A phenylalanine on one helix of the target, Stage 0 sporulation protein A homolog from Pseudobacteroides, offered its ring to several side chains of the starting nanobody. The target sequence may represent just one domain of the protein.

Target: MYSIILISNDNFGNSLKKELRKRKFKMFFSSKPKPGLDKAKTKRPDILIINYVFKGSFMLFDMIKEIRSDSTLKNSLVFILSENKDEFDKVLAIELGADEYMVKPVDINQILFKLKCLLRYKKNILH

Starting nanobody: QVQLQESGGGLVQAGGSLRLSCAGSGRIPDIMALAWFRQAPGKEREFVSSIVIVFDLIVYRDSVKGRFTIARDNAANAVYLQMNSLKPEDTAVYYCAAKDLIEGPFYWGQGTQVTVSS

The predicted pose of the binder on its target:
């Protein structure tokens, strides 16, 4: 059973949480990035889903870098849902350590498919 | 204000090489990244490569990885794009760009034409 922390403050996030619970994921939630990261360091989720509108792209990049440098979160999957379609920002997020970056609007079934693919890939790398 | 000037474009046969240069003038107080973008006729401008100074990273668009190399001149404010194994689909106007750490937009150069004939 895989665990997910969802950092989100909108109705799409609420719908996503409901669907993930139906699919038997263990769910943690935060409406804000910093409390969300603090909870993630305690709960050690398999996946962080970040569905949050930052004031600037640098704040997102800083958060990804913090996750990858943290001893408890460095191996967690990082899944970004964003309205920002800027190709440079997307490429940089991946290079800093995000495992996926999806541009909204996005169907929840597309998210579930990508989660399944990423979890299978992680299992193969970790043995 | 920052001014960027590209040079080194031209006509080359497929499989050939070109080296693009970008010289900067003016003052950028806190540069986050130096980058190359390109725009083919009728298409949107697309990312090619960047030196992301604040994260000490070099990034490439997948379609140019292994063929293009971005490098920075030791003299600062100069950036190069070495383009090898050129393909007709690399034909575009190439733009040099710089991104300020504090605020979002790129500062753009005027562009240099690269044409790759089959």
């Amino acid at each position: 059973m895989y665990s997910i922390i969802l950092i989100s403050n909108d109705n799409f996030g609420n719908s996503l949480k409901k669907e993930l619970r139906k699919r038997k994921f263990k769910m943690f939630f935060s409406s804000k990035p910093k409390p969300g990261l603090d909870k993630a360091k305690t709960k050690r989720p398999d996946i962080l889903i970040i569905n949050y509108v930052f004031k600037g792209s640098f704040m997102l990049f800083d958060m990804i870098k913090e996750i990858r440098s943290d001893s408890t979160l460095k191996n967690s999957l990082v899944f970004i849902l964003s309205e920002n379609k800027d190709e440079f920002d997307k490429v940089l997020a991946i290079e800093l350590g995000a495992d996926e970056y999806m541009v909204k609007p996005v169907d929840i079934n597309q998210i579930l498919f990508k989660l399944k693919c990423l979890l299978r890939y992680k299992k193969n790398i970790l043995h | 204000q920052v001014q960027l000037q590209e040079s080194g474009g031209g006509l080359v046969q497929a499989g050939g090489s070109l080296r693009l240069s970008c010289a900067g003038s003016g003052r950028i107080p806190d540069i986050m990244a130096l980058a190359w973008f390109r725009q083919a006729p009728g298409k949107e401008r697309e990312f090619v490569s960047s030196i992301v100074i604040v994260f000490d990273l070099i990034v490439y668009r997948d379609s140019v990885k292994g063929r293009f190399t971005i490098a920075r001149d030791n003299a600062a404010n100069a950036v190069y794009l070495q383009m090898n194994s050129l393909k007709p689909e690399d034909t575009a106007v190439y733009y040099c760009a710089a991104k300020d750490l504090i605020e979002g937009p790129f500062y753009w150069g005027q562009g240099t034409q690269v044409t790759v004939s089959s």

All structures and effects on binding here are a model's predictions, presumably reasonable but never measured. Residues are numbered sequentially along each chain, not by an antibody scheme.

That ring was the target's Phe88, initially met by the binder's Ala33, Phe47, Ser50, Val52, Lys99 and Phe106. Binder Phe55 lay against target Phe58, Phe61, Lys65, Leu92 and Leu96. Each trial edited the best design so far, called the baseline.

Trial 1 combined Met32→Glu/Ser50→Glu/Phe106→Ser. Met32, in CDR1, had touched target Phe61, while Ser50 in CDR2 and Phe106 in CDR3 had touched Phe88. Predicted affinity decreased sharply, and the model could not place the variant with confidence. Putting acids beside aromatic rings while removing a hydrophobic partner was probably costly, though no single edit could be blamed.

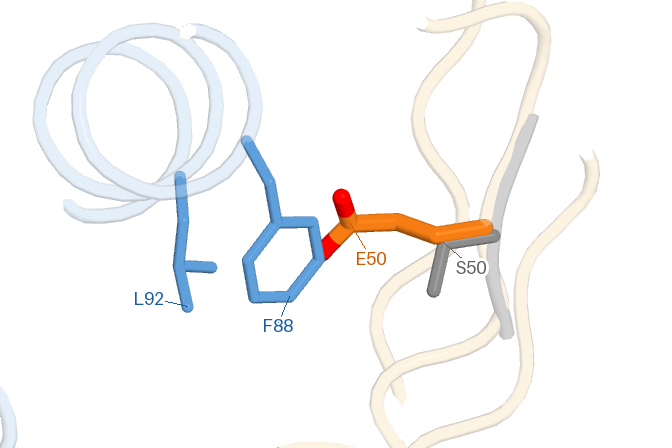
Ser50→Glu near target Phe88 and Leu92, with the variant laid onto the earlier pose, the old side chain gray, the new one orange and target residues blue. Only one of the repeated predictions is pictured each time, with dashes for its possible hydrogen bonds; some don't hold up in repeat predictions, and the text doesn't count them.

In trial 2, Ala33→Arg replaced a small CDR1 side chain that rested against target Phe88. By the model, this design was far less likely to bind. No reliable pose emerged, and a long, charged arginine presumably could not fit where a methyl group had sat.

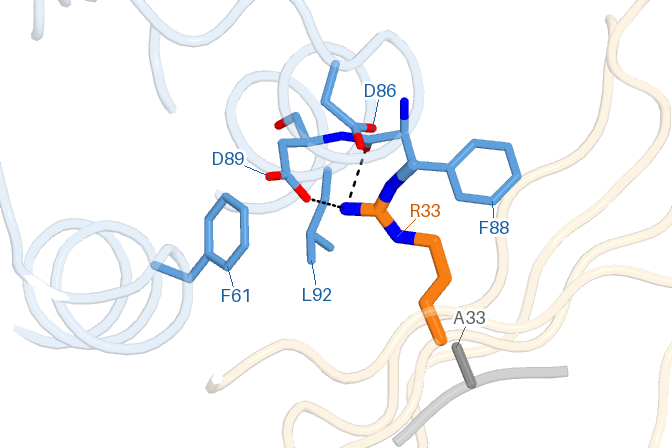
Ala33→Arg with target Phe61, Asp86, Phe88, Asp89 and Leu92.

Trial 3 made Pro105→Asp in CDR3, where the proline had no consistent contact with the target. Predicted binding improved, and the edit entered the baseline. The aspartate made no lasting contact either, so any benefit may have come indirectly, through loop shape or charge.

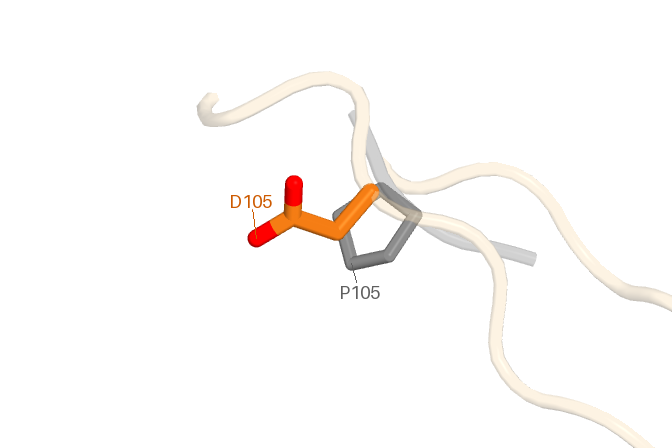
Pro105→Asp, with no target residue near enough to draw.

Trial 4 returned to the alanine beside target Phe88 with Ala33→Asn. The variant ranked worse. Asn33 still met the ring, as did binder Ala35 and Phe37, and Ile31 reached target Phe58. However, Met32 left Phe61, Ser50 left Phe88, and Phe47 lost its hydrogen bond to the backbone at target Glu87. Both substitutions suggested that this spot disfavored larger, polar side chains.

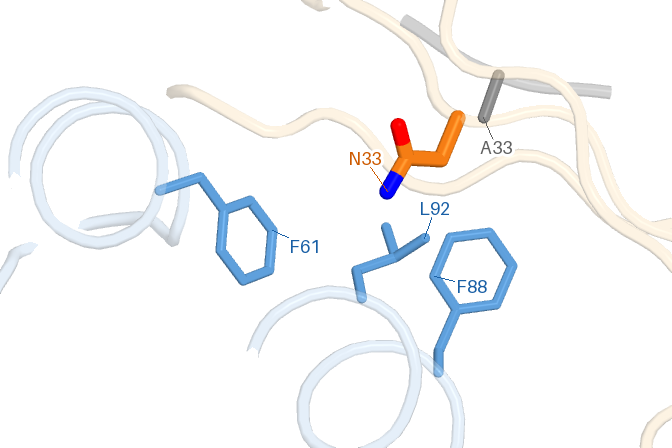
Ala33→Asn beside target Phe61, Phe88 and Leu92.

Leu101→Ile, in trial 5, altered a CDR3 residue lying against target Phe58. Predicted binding was essentially unchanged, and leucine stayed. Isoleucine covered the same ring, so either branching pattern seemed adequate.

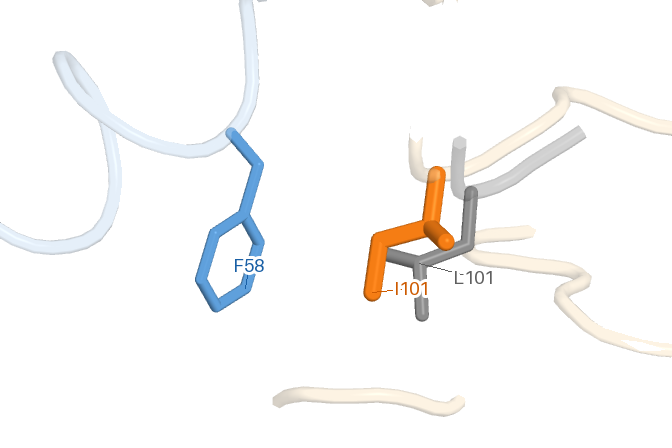
Leu101→Ile next to target Phe58.

Trial 6 brought together Ile31→Thr/Asp56→Gly/Phe106→Leu. Neither Ile31 in CDR1 nor Asp56 in CDR2 had held a regular contact, whereas Phe106 had leaned on target Phe88. Predicted affinity increased greatly, and all three edits were carried forward.

Leu106 kept the contact with Phe88, while Thr31 and Gly56 stayed clear of the target. Around that ring, binder Ala35 and Phe37 came in as Ser50 and Val52 withdrew. Phe55 gained target Asp62, and Met32 let go of Phe61. The interface appeared to have resettled, but the gain could not be assigned to one edit.

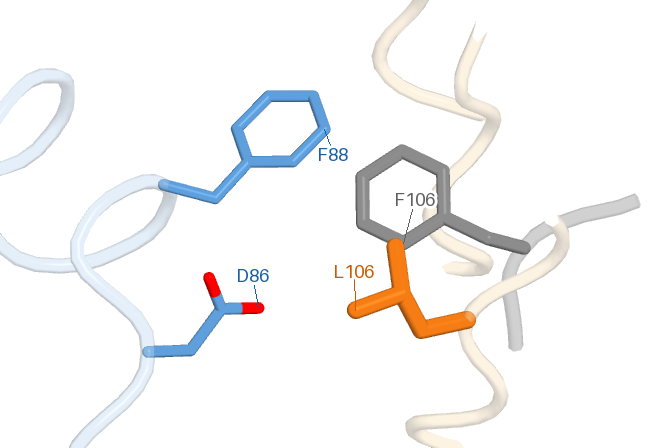
Phe106→Leu near target Asp86 and Phe88.

Trial 7 tested Thr31→Val, exchanging a hydroxyl for a methyl on a residue without a stable target contact. The design ranked far worse. Val31 also stayed off the target, but binder Leu101 lost a backbone hydrogen bond with target Ser57, Leu57 lost Leu96, and Phe55 lost Asp62. New contacts from Met32 to Phe61 and Phe47 to Phe88 evidently did not compensate. The hydroxyl, absent from both valine and the original isoleucine, may have helped set the loops in position.

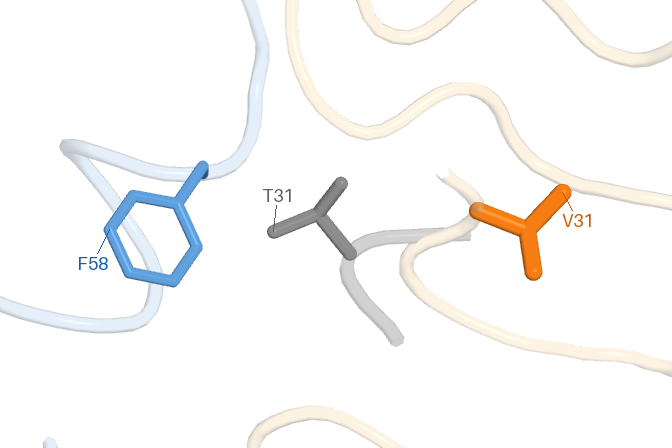
Thr31→Val with target Phe58.

In trial 8, Pro29→Ser changed another CDR1 residue that had no persistent partner on the target. The model found it about as likely to bind, and the baseline was kept. Serine made no steady contact either, and the proline's rigidity seemed dispensable.

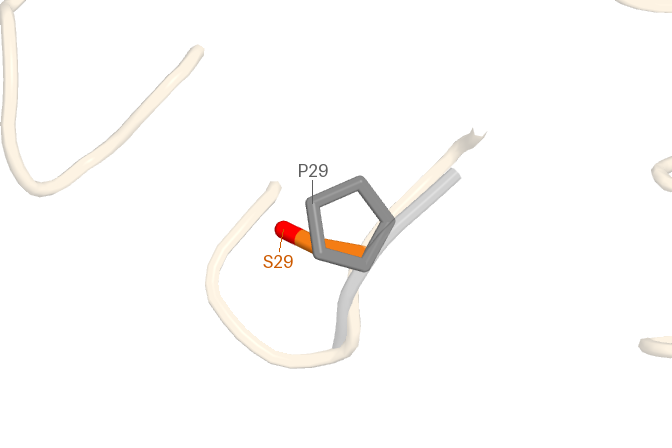
Pro29→Ser, with no target residue within drawing range.

Trial 9 shortened a CDR2 side chain with Ile53→Val, where the isoleucine had not regularly touched the target. The ranking hardly moved, so isoleucine remained. Valine likewise stayed out of the interface, which probably explained the indifference.

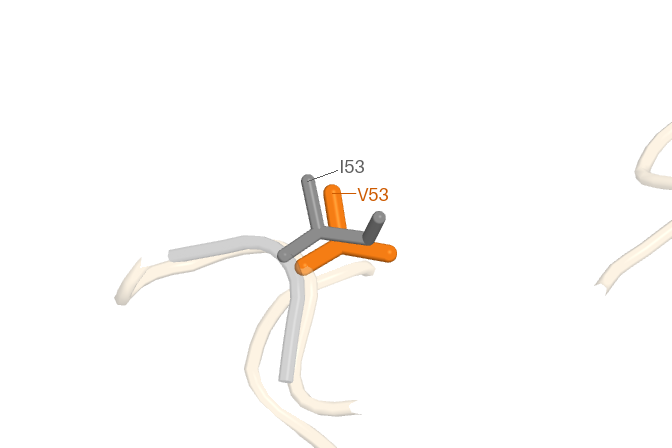
Ile53→Val, with no target residue close enough to show.

Trial 10 applied Phe55→Arg to the CDR2 ring that lay across target Phe58, Phe61 and Asp62. Predicted binding was severely reduced, and the model found no trustworthy arrangement for the complex. Although arginine could in principle pair with Asp62, hydrophobic cover for the target's rings apparently mattered more.

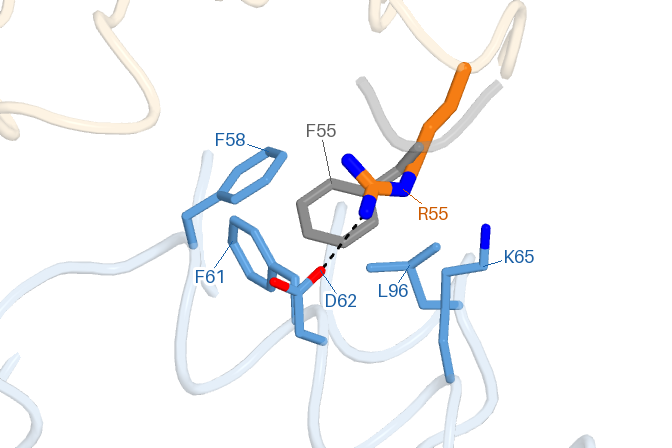
Phe55→Arg among target Phe58, Phe61, Asp62, Lys65 and Leu96.

Gly104→Ser, in trial 11, added a side chain where CDR3 had only grazed the target's loop at Lys55 and Gly56. Predicted affinity decreased. Serine did form a hydrogen bond to the backbone of Lys55, but that may not have repaid the loss of glycine's compactness and backbone freedom.

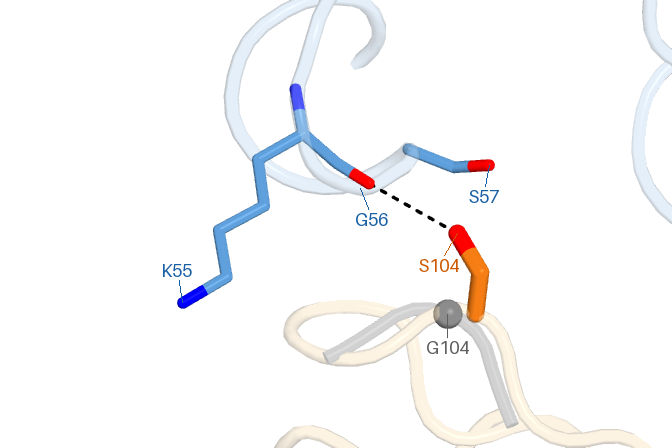
Gly104→Ser by target Lys55, Gly56 and Ser57.

Trial 12 made Ile102→Leu at another CDR3 residue resting on target Phe58. Predicted binding held level, and the edit was not adopted. Leucine maintained the contact, suggesting that here too greasy bulk counted for more than exact shape.

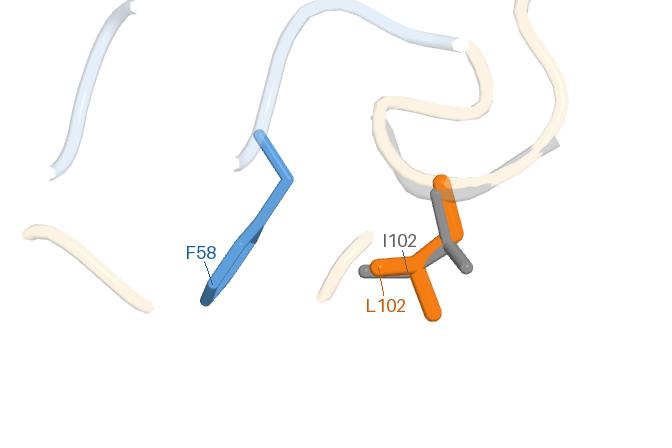
Ile102→Leu against target Phe58.

Trial 13 joined Leu57→Val/Ala97→Phe/Glu103→Asp. Leu57, in CDR2, had touched target Leu96. In CDR3, Ala97 had brushed Phe88, and Glu103 had formed a salt bridge with target Lys55. The model judged this combination less likely to bind.

Val57 touched Glu95 as well as Leu96, but neither Phe97 nor Asp103 held a target contact. Binder Leu106 came off Phe88, while Phe47 and Ser50 moved onto it. The shorter acid may have fallen short of the lysine, and the added ring may have displaced its neighbors, but the effects could not be separated.

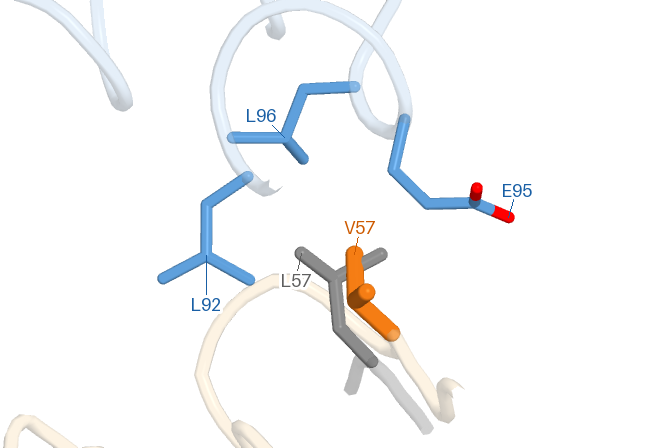
Leu57→Val near target Leu92, Glu95 and Leu96.

In trial 14, Gly104→Met put a long, nonpolar side chain on the position that skimmed target Lys55 and Gly56. This variant ranked worse than the baseline. Methionine settled against Gly56 and Ser57, but the salt bridge from binder Glu103 to Lys55 disappeared. Since serine and methionine each added contact without benefit, the loop probably needed glycine's small size or flexibility.

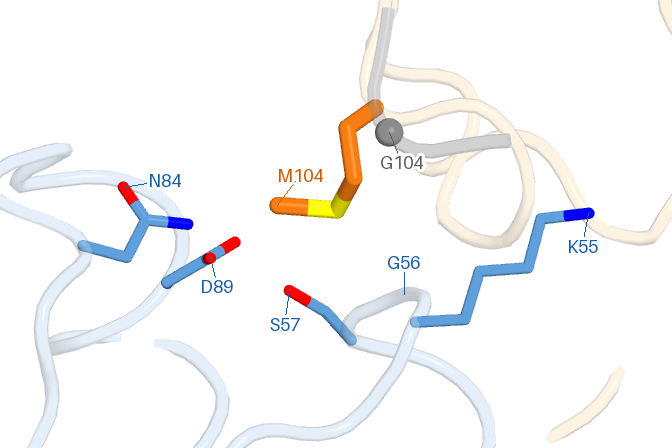
Gly104→Met with target Lys55, Gly56, Ser57, Asn84 and Asp89.

Trial 15 made Lys99→Met in CDR3. The lysine had formed salt bridges with target Asp86 and Asp89 while lying along Phe88. Predicted affinity increased, and the edit was kept. Methionine gave up the salt bridges but packed against Phe88 and Asp89. Burying a charge costs favorable interactions with water, so a neutral chain of similar length may have suited this spot better.

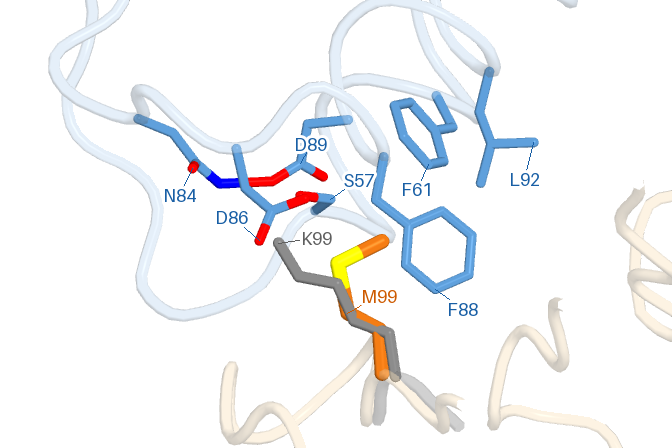
Lys99→Met amid target Ser57, Phe61, Asn84, Asp86, Phe88, Asp89 and Leu92.

The best design carried Ile31→Thr/Asp56→Gly/Lys99→Met/Pro105→Asp/Phe106→Leu. It ranked far better than the start, and its interface was predicted with confidence.

Final nanobody: QVQLQESGGGLVQAGGSLRLSCAGSGRIPDTMALAWFRQAPGKEREFVSSIVIVFGLIVYRDSVKGRFTIARDNAANAVYLQMNSLKPEDTAVYYCAAMDLIEGDLYWGQGTQVTVSS

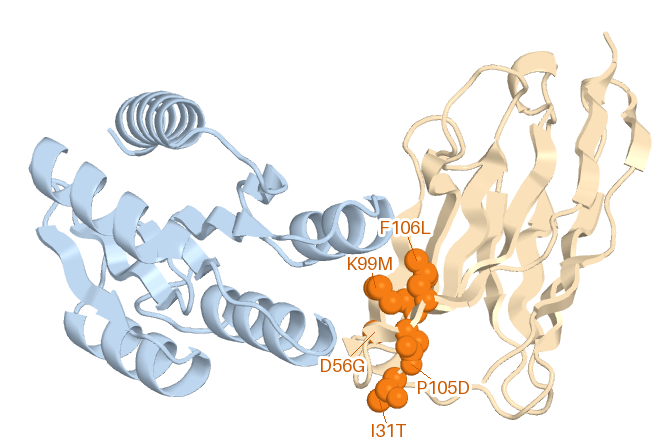
The final complex, with the target pale blue, the binder pale orange and side chains that differ from the start as orange spheres.

Taken together, the predictions favored nonpolar cover for the target's aromatic side chains. Target Phe88 was enclosed by binder Ala33, Ala35, Phe37, Met99 and Leu106, with a small residue preferred at 33 and methionine over lysine at 99. Target Phe58 was covered by binder Val54, Phe55, Leu101 and Ile102, with Phe55 and Leu101 also reaching Phe61. The model favored keeping the ring at 55, while leucine or isoleucine served at 101 and 102.

Around these patches, binder Phe47 met target Glu87 and Val91, Val52 met Leu92, and Leu57 and Val59 lay by Glu95, with Leu57 extending to Leu96. The polar links were backbone hydrogen bonds from Phe47 to Glu87 and from Leu101 to Ser57 and Phe58, plus the salt bridge from Glu103 to Lys55. Without firm contacts of their own, binder positions 31, 104 and 105 still favored threonine, glycine and aspartate, respectively. The predictions argued against charges beside the target's rings, extra bulk at binder position 33, and either a polar or a greasy side chain at 104, even when it added contact.